# A minibinder on the helical face of a PTS EIIB domain

The binder covered a mostly helical surface of a PTS EIIB type-2 domain-containing protein from Paenibacillus, where isoleucine and methionine side chains lay among charged residues. The starting minibinder had 64 residues and met this surface with its first two helices.

Target sequence: MRKIIVVCNSGLGTSIMIRMNVEALLKEFGLKAWVEHTDVTSMEAHDADLIIGSSYILDSLDSISGIEMIGLEDLIDRQYLKKMLTESTTFQLWVG

Starting binder sequence: SRRAREAANRAFIRLFVNNAVSIGRDQGETEEEAVSDARRLLEDDLSDRDLIERSIAELRRRLQ

The two are predicted to dock like this:
């Protein structure tokens, strides 16, 4: 099963906003994937196919086993997220 | 400050629930289903359950 991990700092629930928008976009494209959200202090998923989070957080992390990371500058705008996701190499392979 | 943090949390809850309802409407969900899903996720991330419920209740009054 495809797996996406949404990573963000603890706080105002920005990871759940990103997760909700990612799940909506997956449905829009007819794709199935397991989506989890976590903060950086609880990050334990090292078998994800794709990692999404704020660019501030992801810039502070080293690359993980060649897993693609999508750094977001806007955490709320669904059209921005759609653009970033459709430009992803990993996501493009899923869409086929 | 505590008041500023609570105001920010309230604003976020409203934004999040509105987004969930908008998505649900586009995807054929009922408002109740969308709100229920949003509440579940909010409770995982925010500890102030009373604030969440008050914010949802206010939003529902505006959606009528």
């Amino acid at each position: 099963m495809r797996k996406i991990i949404v990573v963000c700092n603890s706080g105002l629930g920005t990871s759940i906003m990103i997760r909700m928008n990612v799940e909506a976009l997956l449905k829009e494209f007819g794709l199935k994937a397991w989506v989890e959200h976590t903060d950086v202090t609880s990050m334990e998923a090292h078998d994800a196919d794709l990692i999404i989070g704020s660019s501030y957080i992801l810039d502070s992390l080293d690359s993980i086993s060649g897993i693609e990371m999508i750094g977001l500058e806007d955490l709320i705008d669904r059209q921005y997220l759609k653009k970033m996701l459709t430009e992803s190499t990993t996501f493009q392979l899923w869409v086929g | 400050s505590r008041r500023a943090r609570e105001a920010a949390n309230r604003a976020f809850i409203r934004l999040f629930v509105n987004n969930a309802v908008s998505i649900g409407r586009d995807q054929g969900e009922t408002e109740e289903e969308a709100v229920s899903d949003a509440r579940r996720l909010l409770e995982d991330d925010l500890s102030d359950r009373d604030l969440i419920e008050r914010s949802i209740a206010e939003l529902r009054r505006r959606l009528q």

All structures and effects on binding reported here were computed rather than measured. Each step made replacements in the template, the best design up to that point, and was compared with it. Residues belong to the binder unless marked as the target's.

## The two helices facing the target

Step 1 made N9W+A20F in helix 1, where N9 had grazed target L12 and A20 target M20. In the model, this left the binder about as sticky as before, and the template was kept. The binder shifted, placing W9 on target G13, I16 and M17, and F20 on target E23, A24 and K27. F12 left target G13 and I16, so the new packing may merely have offset the old.

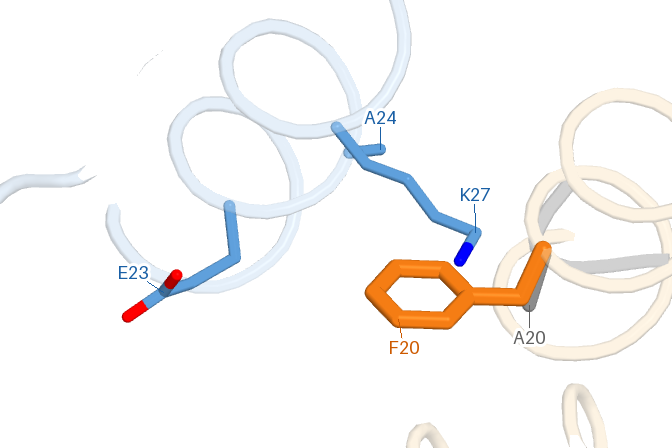
A20F beside target E23, A24 and K27, with the old binder laid onto the new pose, the old side chain gray, the new one orange and target residues blue. Each close-up shows one of several predicted models, with close polar atoms joined by dashes; only those that persist from model to model count as bonds in the text.

Step 2 made L41E+D45T in helix 2. L41 had brushed target I16, while D45 lay against it and hydrogen-bonded to the backbone of target G13. The pair was expected to lower affinity. No reliable bound structure emerged, but a new charge near isoleucine or the short reach of threonine could have been responsible.

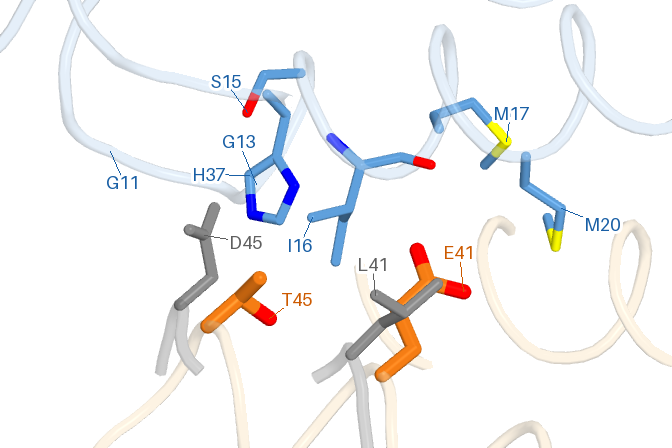
L41E+D45T, laid onto the earlier pose, near target G13, I16, M20 and H37.

Step 3, F16H+D26S, replaced a ring resting on target I16, M17 and M20 and an aspartate paired with target R78. It made predicted binding weaker. The binder could not be placed with confidence; a more polar ring on a nonpolar patch and a missing salt bridge were both plausible costs.

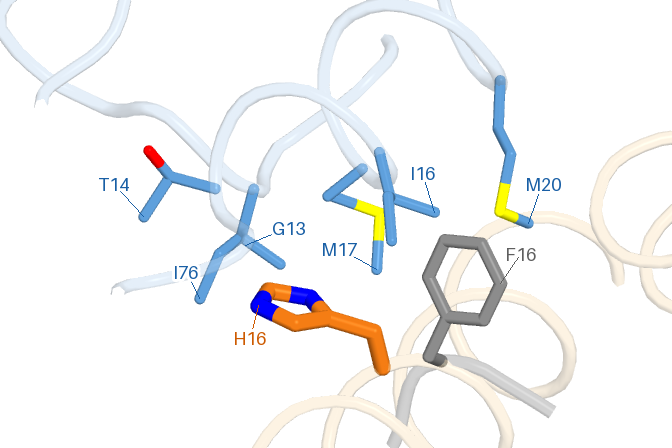
F16H among target I16, M17 and M20.

Step 4 combined Q27R+L41Q+D45A. Q27 had touched target K27 and hydrogen-bonded to the backbone of target A24, and the other two had bordered target I16. The prediction was a regression from the template. The new contacts were uncertain, although target K27 might have repelled arginine, and alanine offered little to cover target I16.

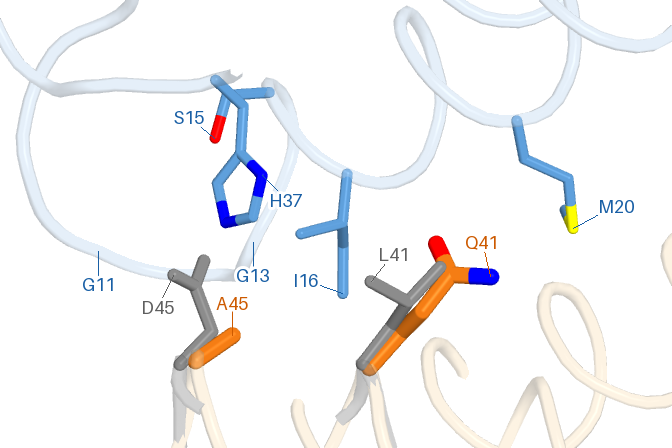
L41Q+D45A, laid onto the earlier pose, near target G13, I16 and M20.

Step 5 made N9Y+I23D, changing the light contact with target L12 and an isoleucine seated on target A24 and R78. Evaluation suggested poorer binding. No dependable pose resulted, but aspartate probably could not supply the nonpolar surface of isoleucine.

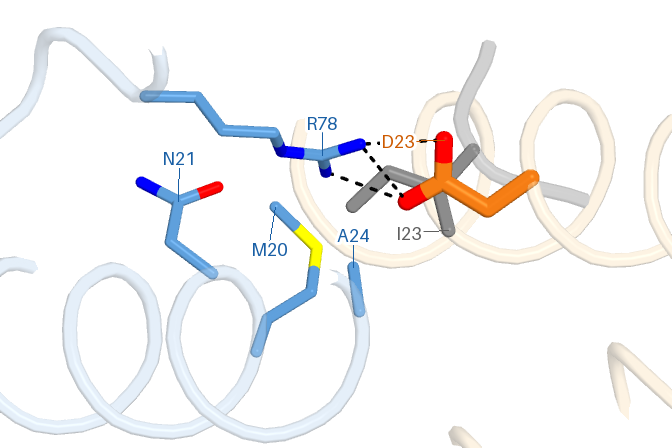
I23D beside target M20, N21, A24 and R78.

Step 6, F16G+L46V, removed the ring over target I16, M17 and M20 and shortened a loop residue that had skimmed target G11. The variant was classed as reducing predicted affinity. Its placement was unresolved, though glycine would likely leave a cavity and loosen helix 1.

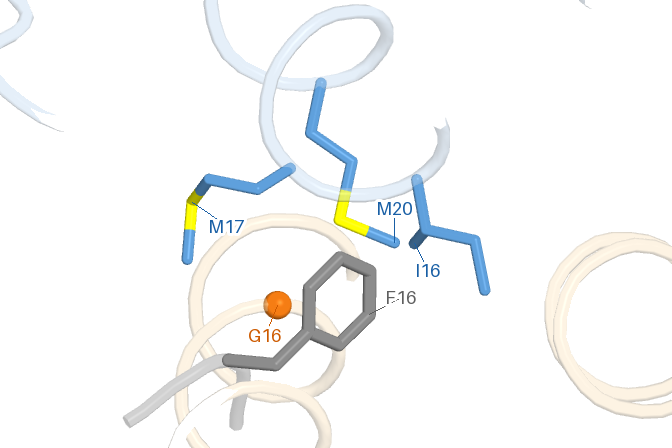
F16G facing target I16, M17 and M20.

Step 7 made L15Q+I23Y, where L15 had contacted target M17 and I76, and I23 target A24 and R78. This rendered the modelled binder less sticky, with no trustworthy pose. Glutamine may have suited its nonpolar neighbours poorly, or tyrosine may have been too bulky for the isoleucine site.

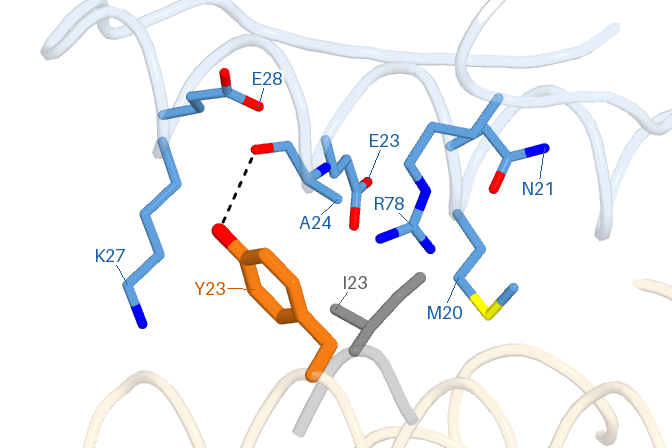
I23Y near target M20, A24, K27 and R78.

## The charged rim and the adjoining nonpolar patch

Step 8 applied R2P+Q27L to the starting design, which was still the template. R2 had no lasting target contact, and Q27 had engaged target A24 and K27. The pair was expected to raise affinity and became the template. L27 lay across target A24, K27 and E28, and salt bridges joined D37 to target K27 and D44 to target R19, although some helix 1 contacts were lost. Leucine plausibly suited the site because lysine and glutamate carry nonpolar stems beneath their charges, but R2P may also have contributed.

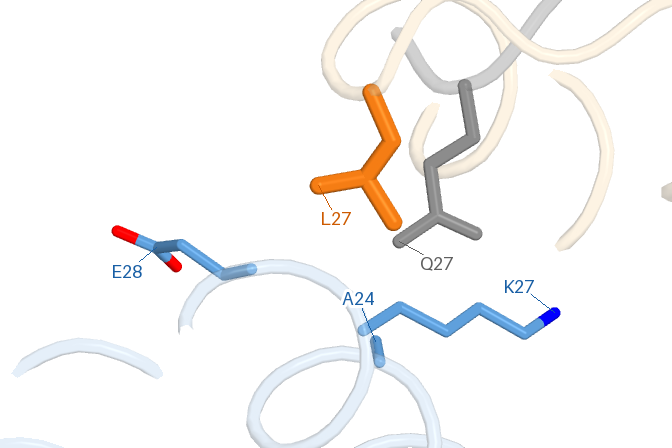
Q27L against target A24, K27 and E28.

Step 9, L27Q+D44E+S47G, changed that leucine, the partner of target R19, and a loop serine with no steady contact. It made computed binding weaker and left the pose uncertain. Lost leucine packing was one possible cause, alongside a longer acid and a more flexible loop.

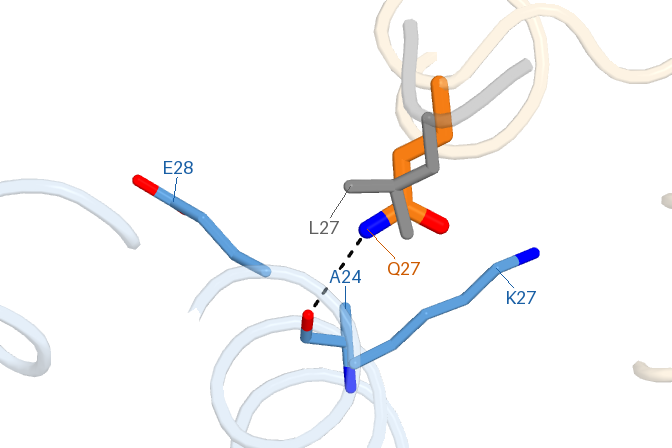
L27Q beside target A24, K27 and E28.

Step 10 made N9I+A20Y+I23V. N9 and A20 had only glancing contacts with target L12 and M20, respectively, whereas I23 now rested on target M20 and R78. The predicted result was a large regression from the template. Without a reliable structure, reduced packing by valine could not be separated from crowding by tyrosine or an effect of N9I.

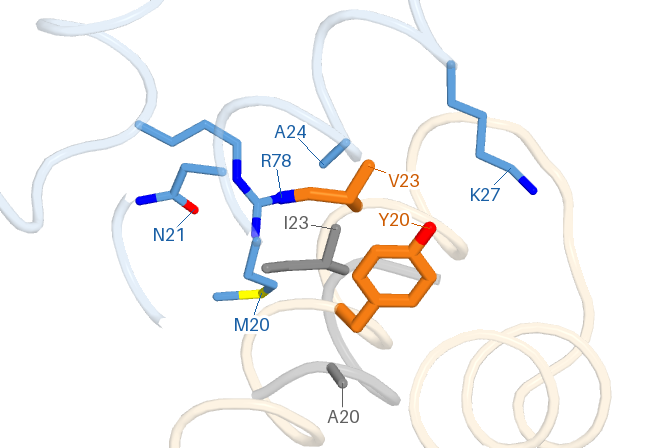
A20Y+I23V near target M20, A24, K27 and R78.

Step 11 made F12S+R40M. F12 had covered target G13 and I16, and R40 in helix 2 had paired with target E23 while lying near the like charge of target R19. Evaluation suggested much poorer binding. The binder's position was indeterminate, but losing both a ring and a salt bridge probably outweighed any relief of repulsion.

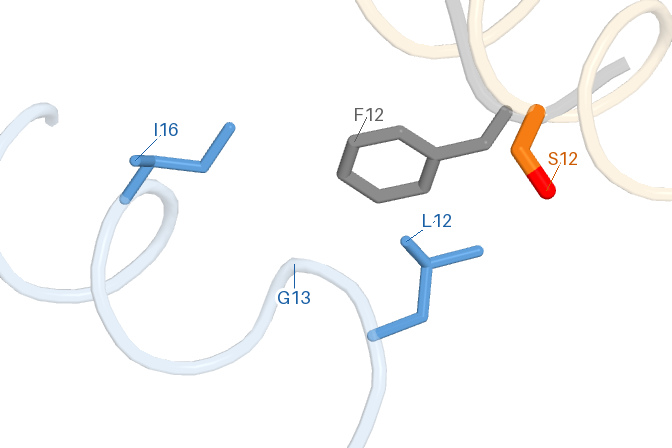
F12S, laid onto the earlier pose, by target L12, G13 and I16.

Step 12, N9V+R40H, again altered the residue grazing target L12 and the arginine paired with target E23. It was classed as strongly reducing predicted affinity, and no firm pose was obtained. Histidine is shorter than arginine and mostly neutral, so this and the previous step pointed to a role for R40, though neither isolated it.

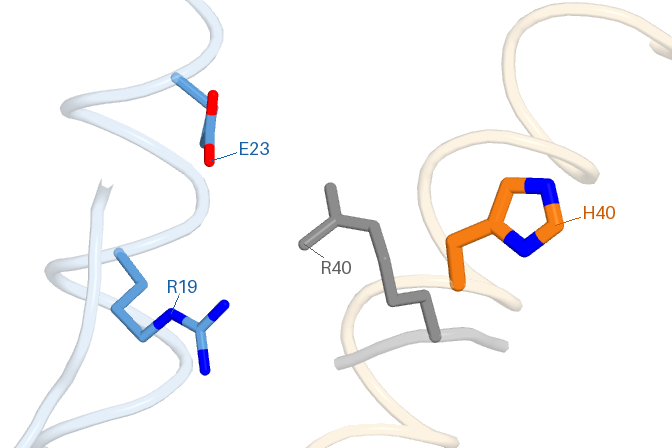
R40H near target R19 and E23.

Step 13 made L27Q+D44E+R49P, replacing the leucine on target A24, K27 and E28, the partner of target R19, and a helix 3 residue without steady contact. The modelled binder became less sticky. Q27 regained its hydrogen bond to the backbone of target A24, and E44 kept the salt bridge while touching target H37. Packing on target K27 and E28 disappeared, as did the D37 salt bridge. These losses, or a proline disturbing helix 3, could explain the decline.

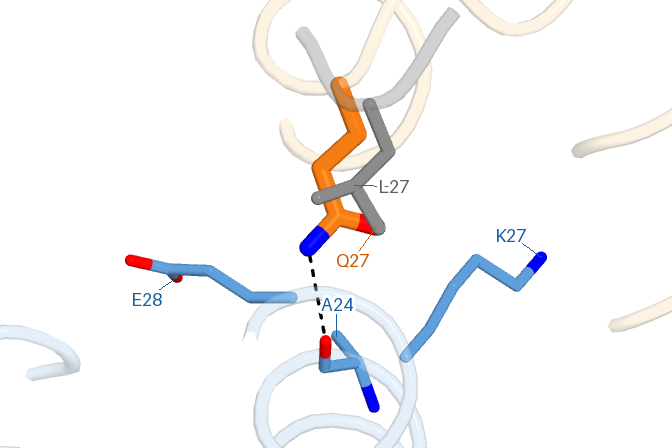
L27Q with target A24, K27 and E28.

## Helix 2 and the interface periphery

Step 14 made D37Y+D45H+L46M. D37 had paired with target K27, D45 had rested on target I16, and L46 had brushed target L12. The set was expected to raise affinity and was carried forward. Y37 met target M20 and hydrogen-bonded to target E23, H45 covered target G13 and I16, and M46 had no steady contact. N19 regained a hydrogen bond to target N21. The larger rings may have added enough contact to offset the lost salt bridges at positions 37 and 40.

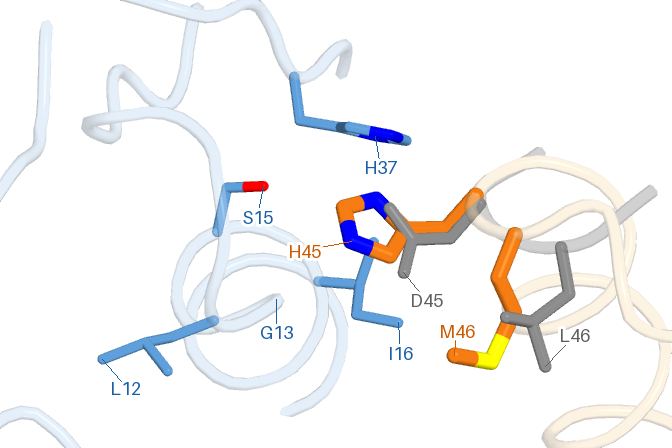
D45H+L46M near target L12, G13, I16 and H37.

Step 15, R3G+G24A, changed two helix 1 residues with no persistent target contact. It made predicted binding much stronger and gave the new template. Neither new residue engaged the target, so direct contacts did not explain the gain. Elsewhere, S22 hydrogen-bonded to target R78, and L27 and L41 regained packing, while some contacts with target M17 and M20 disappeared. Alanine favors helices more than glycine and may have steadied position 24, although its effect was not separated from R3G.

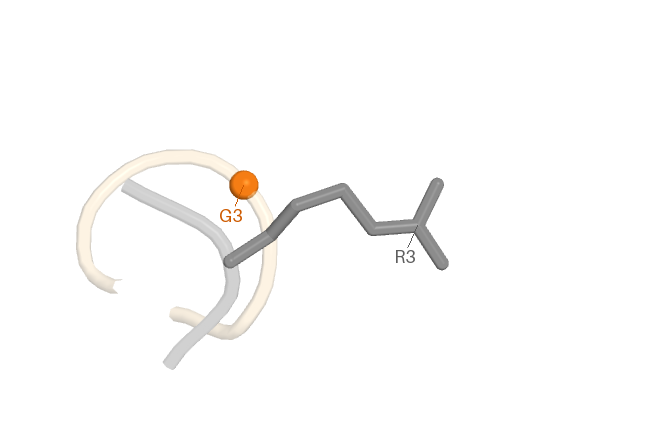
R3G, with the old binder laid onto the new pose and no target residue close enough to draw.

Step 16 made L41Q+H45Y. L41 had lain against target I16, R19 and M20, and H45 against target I16, R19 and H37, with a hydrogen bond to the last. The prediction showed little change from the template, which was retained. Q41 still touched target I16 and M20 and hydrogen-bonded to target E23, while Y45 covered target G13, I16 and H37. Both apparently had enough reach to preserve comparable packing.

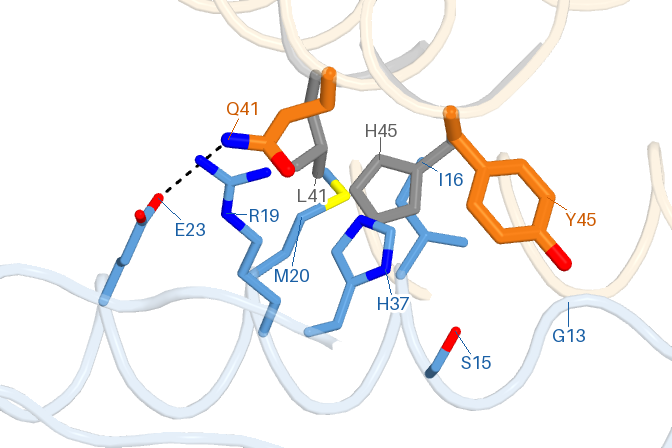
L41Q+H45Y near target G13, I16, M20, E23 and H37.

Step 17, Y37E+D44E, replaced the tyrosine bonded to target E23 and the aspartate paired with target R19. Evaluation suggested essentially unchanged binding, so the template stayed. E37 paired with target K27, E44 held target R19, and R40 regained target E23. One set of polar contacts seemed to have substituted for another.

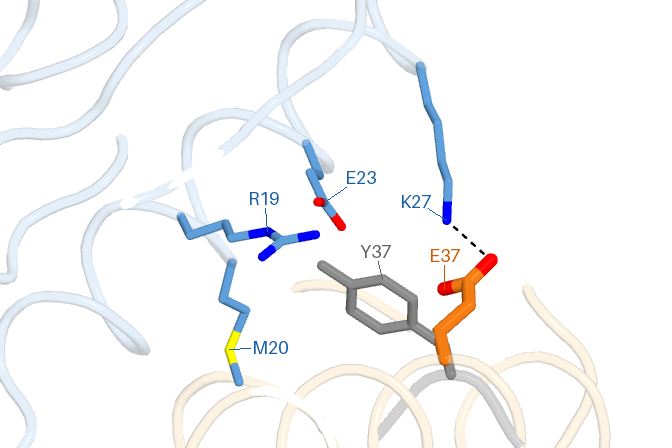
Y37E near target R19, M20, E23 and K27.

## The interface as a whole

The best design came from step 15 and carried R2P+R3G+G24A+Q27L+D37Y+D45H+L46M. It was predicted to bind far better than the start, with a confidently modelled interface.

Final binder sequence: SPGAREAANRAFIRLFVNNAVSIARDLGETEEEAVSYARRLLEDHMSDRDLIERSIAELRRRLQ

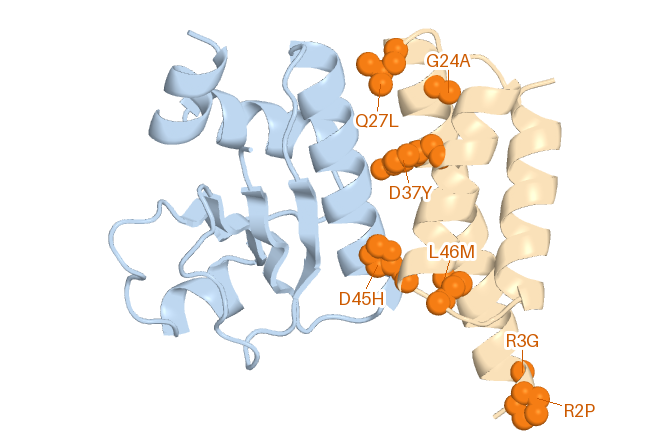
The whole final complex, with the target pale blue, the binder pale orange and side chains that differ from the start as orange spheres.

The predictions favored a nonpolar stripe along helix 1: aromatic F12 and F16 over target G13, I16 and M20, I23 against target M20, A24 and R78, and L27 across target A24, K27 and E28. Polar residues bordered it, with N19 bonded to target N21, S22 and D26 to target R78, and loop residue E29 to target K27.

On helix 2, they favored an acid at position 44 for target R19, with leucine and histidine, or glutamine and tyrosine, at positions 41 and 45 over target I16. Position 37 accommodated tyrosine facing target E23 or glutamate facing target K27. Away from direct contact, R3G+G24A was favored as a pair.

The predictions argued against small or polar replacements at positions 12 and 16, aspartate, tyrosine or valine at 23, glutamine or arginine at 27, methionine or histidine at 40, and threonine or alanine at 45. Each of these was tested alongside other replacements, so its individual cost remained an inference.